Mutations in an antibody Fv directed at an actinomycete TfoX N-terminal domain-containing protein

The starting design is an antibody Fv modelled against helices and an adjoining loop and strand of a TfoX N-terminal domain-containing protein from Actinomycetes. All structures and binding outcomes here are computational predictions, and none has been tested by experiment.

Target sequence: MTARVAPDPAQAELLDRLRSALEDRHPREVRMFGGISFMIDGRMIAAARRHGELLLRIDPANSERLLGEPFAQPARMGPSRTMERSWIAVNPEGLTGQRLIEWLAQALSFHAAQASLREQHSPVEQ

Starting design: VH: EVQLVESGGGLVQPKGSLKLSCAASGFTFNYLSMNWVRQAPGKGLEWVARILSEIKSYVTYYADSVKDRFTISRDDSQSMLYLQMNNLKTEDTAMYYCVRIRWEYWGQGTSVTVSS VL: DIQMTQSPASLSASVGETVTITCRASGNIRNVLAWFQQKQGKSPQLLVYNGNTLGDGVPSRFSGSGSGTQYSLKINSLQPEDFGSYYCQHNKQFSTTFGGGTKLEIK

A model of the two together, with the target as the first chain:
Amino acid sequence: MTARVAPDPAQAELLDRLRSALEDRHPREVRMFGGISFMIDGRMIAAARRHGELLLRIDPANSERLLGEPFAQPARMGPSRTMERSWIAVNPEGLTGQRLIEWLAQALSFHAAQASLREQHSPVEQ
Amino acid sequence: EVQLVESGGGLVQPKGSLKLSCAASGFTFNYLSMNWVRQAPGKGLEWVARILSEIKSYVTYYADSVKDRFTISRDDSQSMLYLQMNNLKTEDTAMYYCVRIRWEYWGQGTSVTVSS
Amino acid sequence: DIQMTQSPASLSASVGETVTITCRASGNIRNVLAWFQQKQGKSPQLLVYNGNTLGDGVPSRFSGSGSGTQYSLKINSLQPEDFGSYYCQHNKQFSTTFGGGTKLEIK
Repeated sequence: MTARVAPDPAQAELLDRLRSALEDRHPREVRMFGGISFMIDGRMIAAARRHGELLLRIDPANSERLLGEPFAQPARMGPSRTMERSWIAVNPEGLTGQRLIEWLAQALSFHAAQASLREQHSPVEQ
Repeated sequence: EVQLVESGGGLVQPKGSLKLSCAASGFTFNYLSMNWVRQAPGKGLEWVARILSEIKSYVTYYADSVKDRFTISRDDSQSMLYLQMNNLKTEDTAMYYCVRIRWEYWGQGTSVTVSS
Repeated sequence: DIQMTQSPASLSASVGETVTITCRASGNIRNVLAWFQQKQGKSPQLLVYNGNTLGDGVPSRFSGSGSGTQYSLKINSLQPEDFGSYYCQHNKQFSTTFGGGTKLEIK
């Protein structure tokens, strides 16, 4: 049984910012990865976690560079487990102003690349 | 608790003007796109206008039926959404609702009657 | 502009029945379609978005389906509180359009 906690004020704020930033993508919101995840075409783009932490799915080839950014760290599942290199967590301090959009651009770019790869492996059927 | 409260409706003559307000509370208003939707008596819903948030540079969109006559605006410091309606026509008679980005919260509406 | 044609315009049904309301778009809206319920004298309430995803707190007897230009809202085992008006809406672009509505009345 998984305990569920209502979004705290920082998480609620991040949720609203993600909703606005992703409005034209029409994401589906799903409770996942310890937060509220934004799904496009069945794939997670970003999630709003407790205390306003942003979880992102990014191109693992860019992981080293992106982890060099302030307030960014390898994503964790619970206190003892680090997620794969595709996953980065960013603290609220790293999300001020346009920085949220810049981070989302990384996730959206990876999502677009994955969509192109699926088209190569699963040709258009009509 | 999310609340949206419209005001400013009333009776106005054709070619007149009216400004509607929507007071928002219970959420961080400035992060969200906002909409106006109207409903003529006994008729269906009609989207009127949208204004995006600051992060999207407050871009606006309008239904063709109101373009160039209506202006949507917002004051994020007061958590207020506005609709300036000019050159009003009888077909603008409706209940006007403010609605936030995901359409999950609607105000109670404010009534506008355009009649001689 | 994408136009929405909603049918039927009115529908009579009894408690316990299953009903289906349909909406046709004049162009492909790629599942970016929502359904709303409006009870008399009240503001609309979101039921379904993105074609088939239930809004928060919406009973599972509601379901949305469809793709491309054809979409449906199905209400299983009608309850007394389900009578009212229903609207579809596309949100494919920043400008949006509602269907003409369906009035669901108790038989």

Numbering is sequential along each chain. Binder residues are marked VH or VL, and unmarked residues belong to the target.

VH covers the helical surface. In CDR-H1, VH Tyr31 lies across Glu13, Asp16 and Arg17, and VH Ser33 hydrogen-bonds to Glu23. In CDR-H2, VH Arg50 forms a salt bridge with Glu23, VH Ile55 rests on Ile101, and VH Lys56 meets Ala21. In CDR-H3, VH Arg102 pairs with Glu29, although it and VH Arg100 both sit near the like-charged Arg19. VL gathers around the loop residue His26 and reaches Arg28 on the strand.

If VH S53A is introduced into CDR-H2, predicted binding to the target improves. VH Ser53 hydrogen-bonds to Ser20, whereas alanine only grazes it. Meanwhile VH Ile55 gains contact with Ser20 and Ala21, VH Ile101 leaves Ser20, and VH Arg100 is no longer close to Arg19. Closer nonpolar packing and less charge repulsion may outweigh the lost bond. The mutation is kept.

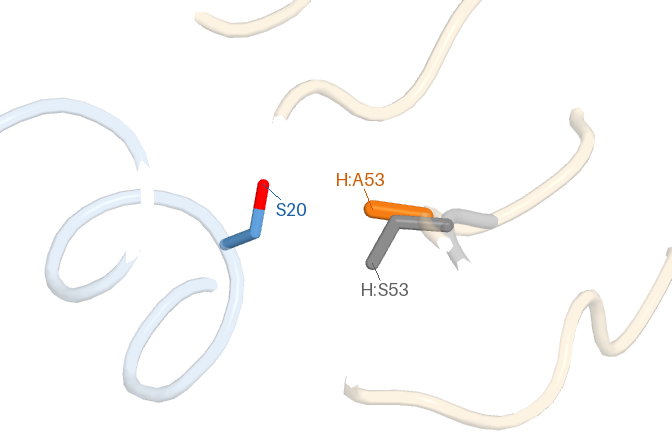
VH S53A beside Ser20, with the old side chain in gray, the new one in orange and target residues in blue. Each close-up shows one of several predicted models, with close polar atoms joined by dashes; the text goes by what most predictions agree on, which may be fewer bonds.

In the VL K92Y variant, predicted recognition of the target is improved over the running best. Both lysine and tyrosine make only marginal contact with His26 from this CDR-L3 position. Backbone hydrogen bonds appear between VL Asn50 and Arg28 and between VL Gln93 and His26, while VH Tyr31 loses its bond to Glu13. A bulky, uncharged residue may seat the VL loops better, so the benefit seems indirect. The tyrosine is carried forward.

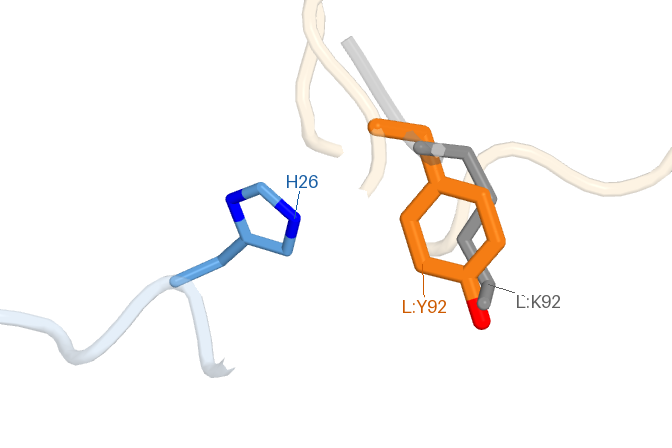
VL K92Y beside His26.

When it comes to VH I55D, predicted binding gets far worse, and the Fv can no longer be placed reliably on the target. In the running best, VH Ile55 nestles against Ser20, Ala21, Leu100 and Ile101, with a backbone hydrogen bond to Gln98. Aspartate would bring a charge into this largely nonpolar patch, probably shedding water without finding a partner. Isoleucine stays.

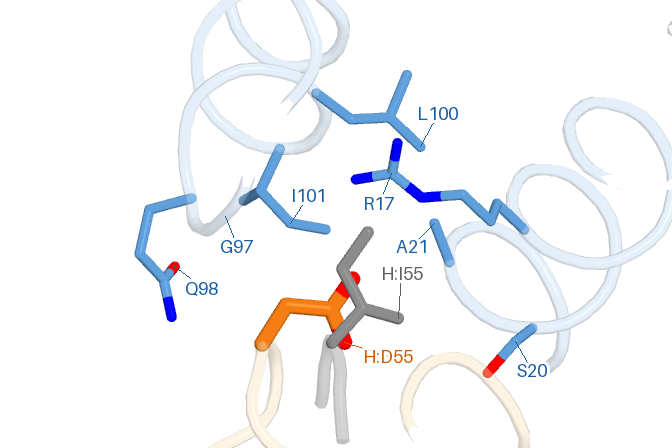
VH I55D with Arg17, Ser20, Ala21, Gly97, Gln98, Leu100 and Ile101.

The VH L32I variant is predicted to leave the Fv about as able to bind as the running best. Both isomers lean on Asp16 from CDR-H1, and neither can hydrogen-bond to it through the side chain. Salt bridges appear from VH Lys56 to Asp24 and from VH Arg100 to Asp16, but bring no clear benefit. The mutation is not retained.

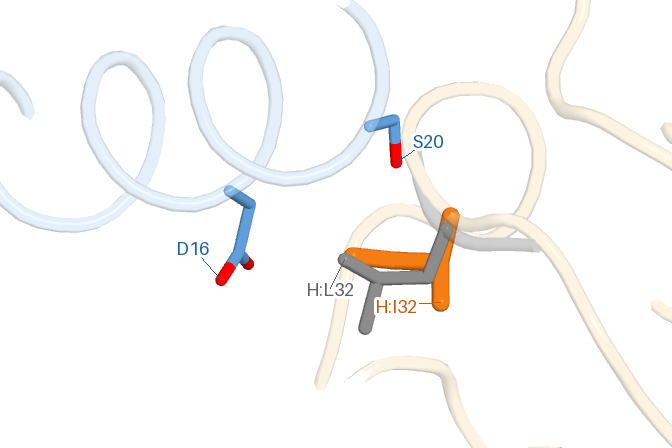
VH L32I with Asp16 and Ser20.

If VH L32H and VL N52D are introduced together, binding is expected to improve. Histidine keeps the contact with Asp16 and offers a polar ring to that acidic side chain. In CDR-L2, VL Asn52 only brushes Arg28, whereas aspartate forms a salt bridge with it. VH Tyr31 also regains its bond to Glu13, and VH Lys56 pairs with Asp24. The new charge pair at Arg28 is a plausible contributor, but neither mutation is tested alone. Both enter the running best.

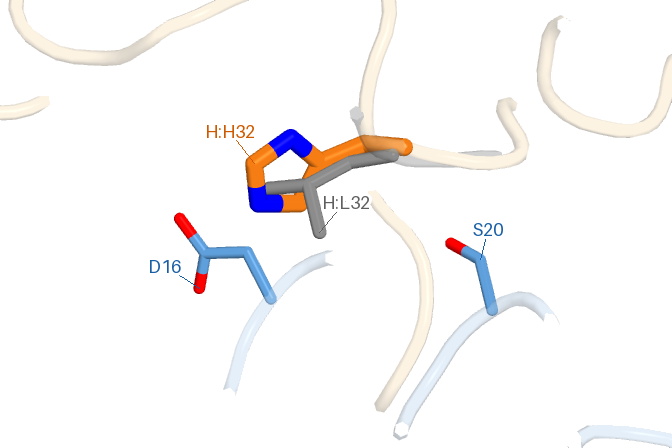
VH L32H with Asp16 and Ser20.

In the VH I101Q variant, modelled recognition is about equal to that of the running best. The CDR-H3 isoleucine lies against Ser20 and Glu23. Glutamine keeps the Glu23 contact and trades the one with Ser20 for a hydrogen bond to the Arg19 backbone. The exchange appears roughly even, and it is not adopted here.

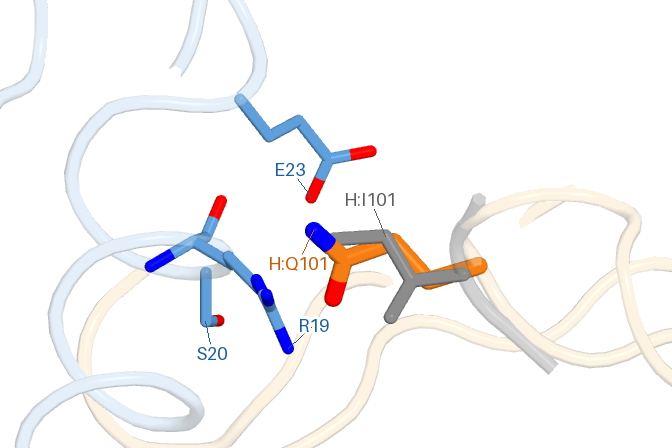
VH I101Q with Arg19, Ser20 and Glu23.

With VH Y31S and VL Q93H, predicted binding gets worse. Serine still touches Asp16 and keeps a backbone hydrogen bond to Ser20, but it lacks the tyrosine's hydrogen bond to Glu13 and its packing on Glu13 and Arg17. VL His93 makes no lasting contact, and the backbone bond to His26 passes from this position to VL Tyr92. Losing the aromatic cover on the helix seems the likelier cause, though the mutations are not separated. Both are dropped.

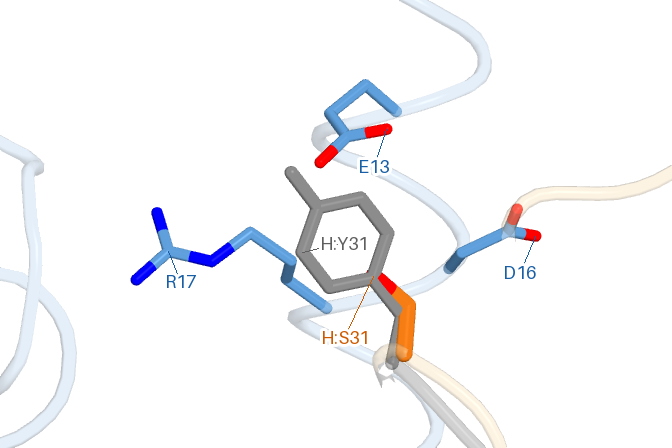
VH Y31S with Glu13, Asp16 and Arg17.

The VL R30K variant is expected to bind about as well as the running best. Neither side chain engages the target consistently from this CDR-L1 position, and the positive charge is preserved, which may be why little changes. The running best keeps its arginine.

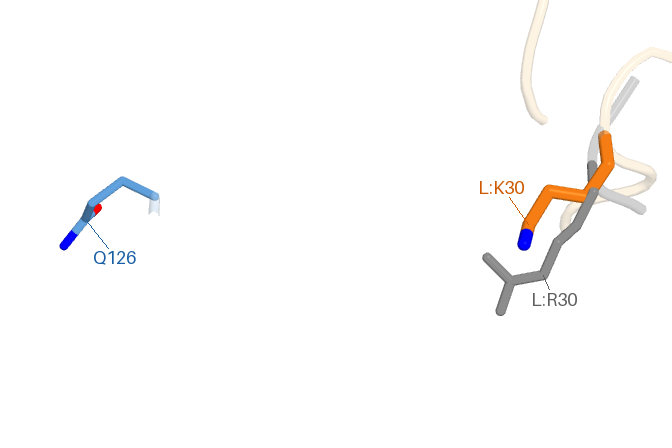
VL R30K with Gln126.

If VH K56W and VL Y92H are introduced, predicted binding weakens sharply, and no dependable complex emerges. VH Lys56 lies along Ala21, hydrogen-bonds to its backbone and pairs with Asp24. Tryptophan cannot form that salt bridge and may be too broad for the site. VL His92 also replaces a ring that now rests on His26 with a smaller, more polar one. Either could contribute, and neither is kept.

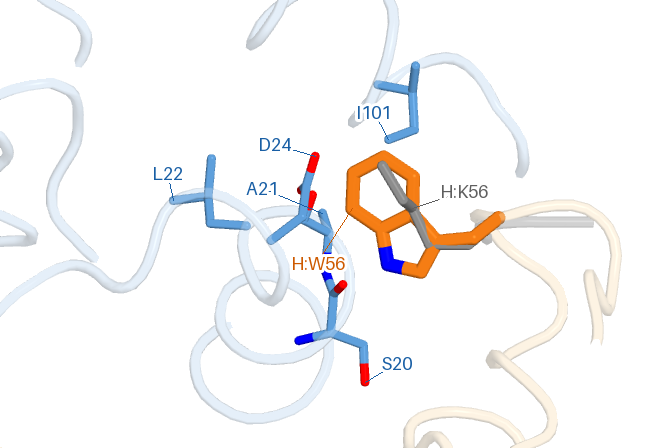
VH K56W, laid onto the earlier design's pose, with Ser20, Ala21, Leu22, Asp24 and Ile101.

In the variant combining VH N30Q, VH I101Q, VL R30K and VL S95P, predicted recognition is improved over the running best. VH Gln101 hydrogen-bonds to the Arg19 backbone, this time keeping contact with Ser20 rather than Glu23. The other mutated positions have no stable target contact before or after. VL Tyr92 takes over the His26 backbone bond from VL Gln93, and VL Phe94 leaves Asp24. Since VH I101Q and VL R30K are each neutral alone, the gain may come from the other mutations or from the combination. Proline could stiffen CDR-L3, but the contacts do not settle the cause. All four are carried forward.

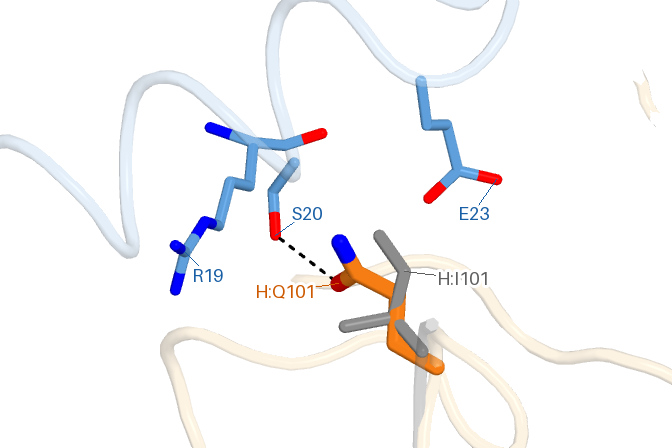
VH I101Q with Arg19, Ser20 and Glu23.

When it comes to VH K56Y, VH Q101V, VL N91T and VL Y92N together, predicted binding gets much worse, leaving the Fv's position uncertain. Tyrosine cannot replace the charge that VH Lys56 offers Asp24, and valine lacks the amide with which VH Gln101 can reach the Arg19 backbone. Both VL mutations fall beside His26, which VL Asn91 only skims. The loss of VH Lys56 is again a suspect, but is not isolated. The set is discarded.

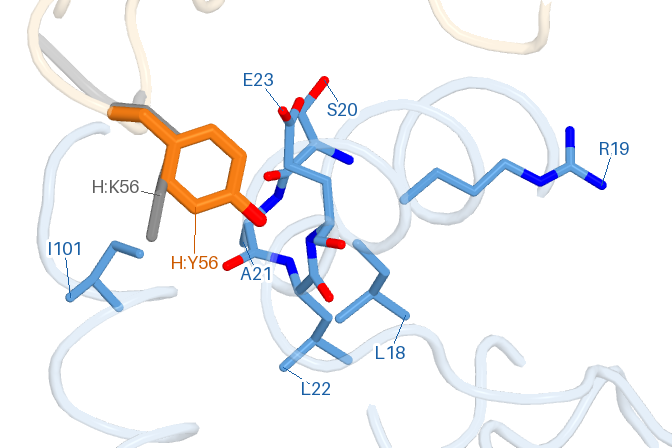
VH K56Y, laid onto the earlier design's pose, with Leu18, Arg19, Ser20, Ala21, Leu22, Glu23 and Ile101.

The variant with VH Y31Q, VH L52D, VH I55P and VL Y92R is predicted to be far less able to bind, and yields no trustworthy binding mode. Glutamine removes the ring that spans Glu13 to Arg17, and aspartate puts a negative charge where VH Leu52 approaches Glu23. Proline could distort CDR-H2 and disturb the packing on Leu100 and Ile101, while arginine returns a positive charge to VL position 92. Blame cannot be apportioned, and none is retained.

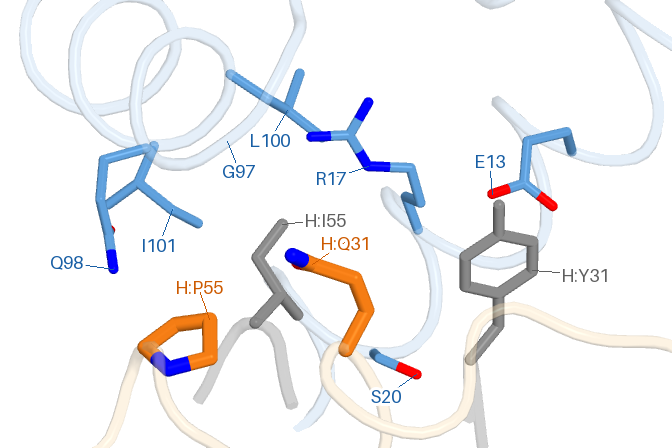
VH I55P and VH Y31Q with Glu13, Arg17, Ser20, Gly97, Gln98, Leu100 and Ile101.

If VL N91H and VL Y92W are introduced, binding is expected to stay about the same. VL His91 is as peripheral to His26 as the asparagine it replaces. VL Trp92 preserves the backbone hydrogen bond to His26 and adds packing against it, without evident benefit. The running best is unchanged.

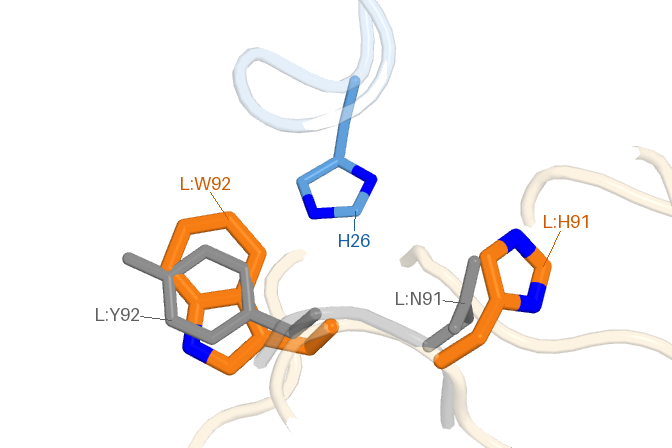
VL Y92W and VL N91H beside His26.

In the variant carrying VH Y31F, VH S33R, VH R102L and VL Y92N, predicted recognition is far poorer than in the running best, with no reliable placement on the target. Phenylalanine lacks the hydroxyl that bonds to Glu13. Arginine could in principle pair with Glu23, but it is much larger than VH Ser33 and may crowd VH Arg50, which already does so. Leucine would relieve the repulsion between VH Arg102 and Arg19 at the cost of the Glu29 salt bridge. VL Asn92 removes the bulky side chain near His26. These effects cannot be separated, and all four mutations are dropped.

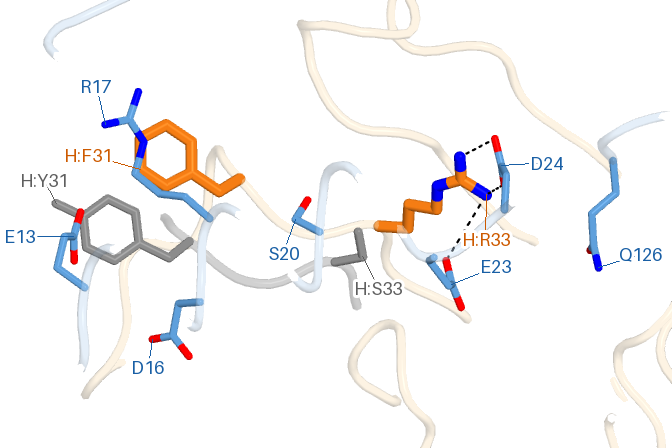
VH Y31F and VH S33R with Glu13, Asp16, Arg17, Ser20, Glu23, Asp24 and Gln126.

With VL Y92L, predicted binding stays about where it was. Leucine keeps the backbone hydrogen bond to His26, suggesting that the position needs no aromatic ring and accepts other large, uncharged side chains. Tyrosine is retained.

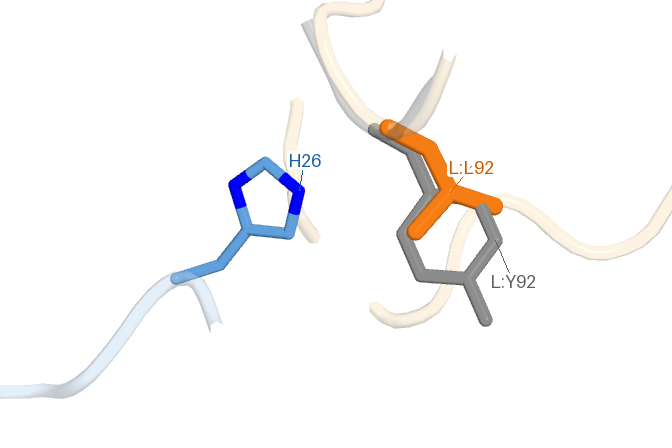
VL Y92L beside His26.

The best design overall carries VH N30Q, L32H, S53A and I101Q with VL R30K, N52D, K92Y and S95P. It is predicted to bind far better than the starting design, and its interface is modelled with confidence. In this complex, VH His32 also hydrogen-bonds to Asp16.

Final design: VH: EVQLVESGGGLVQPKGSLKLSCAASGFTFQYHSMNWVRQAPGKGLEWVARILAEIKSYVTYYADSVKDRFTISRDDSQSMLYLQMNNLKTEDTAMYYCVRQRWEYWGQGTSVTVSS VL: DIQMTQSPASLSASVGETVTITCRASGNIKNVLAWFQQKQGKSPQLLVYNGDTLGDGVPSRFSGSGSGTQYSLKINSLQPEDFGSYYCQHNYQFPTTFGGGTKLEIK

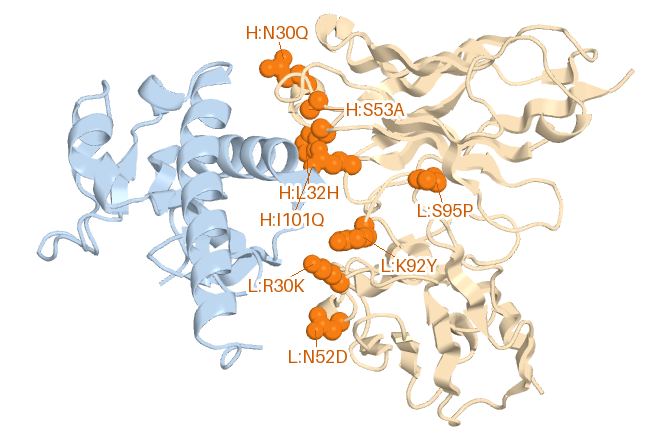
The whole final complex, with the target in pale blue, the binder in pale orange and side chains that differ from the start as orange spheres.

The predictions favor a hydrophobic side chain at VH position 55 against Ala21, Leu100 and Ile101, supported by a small nonpolar residue at VH 53. Around this patch they favor complementary charges: VH Lys56 for Asp24, VH Arg50 for Glu23, VH Arg102 for Glu29 and VL Asp52 for Arg28. VH Tyr31, His32 and Ser33 supply hydrogen bonds along the helix, with the tyrosine also covering Glu13, Asp16 and Arg17. Support for these charged and polar residues comes from modelled contacts and combined mutations, so their individual worth is uncertain. VH 101 accepts isoleucine or glutamine, and VL 92, beside His26, suits a large uncharged residue such as tyrosine, leucine or tryptophan. The clearest thing to avoid is a negative charge at VH 55. More tentatively, the predictions disfavor replacing VH Tyr31, putting aromatic rings at VH 56, enlarging VH Ser33 or placing a positive charge at VL 92.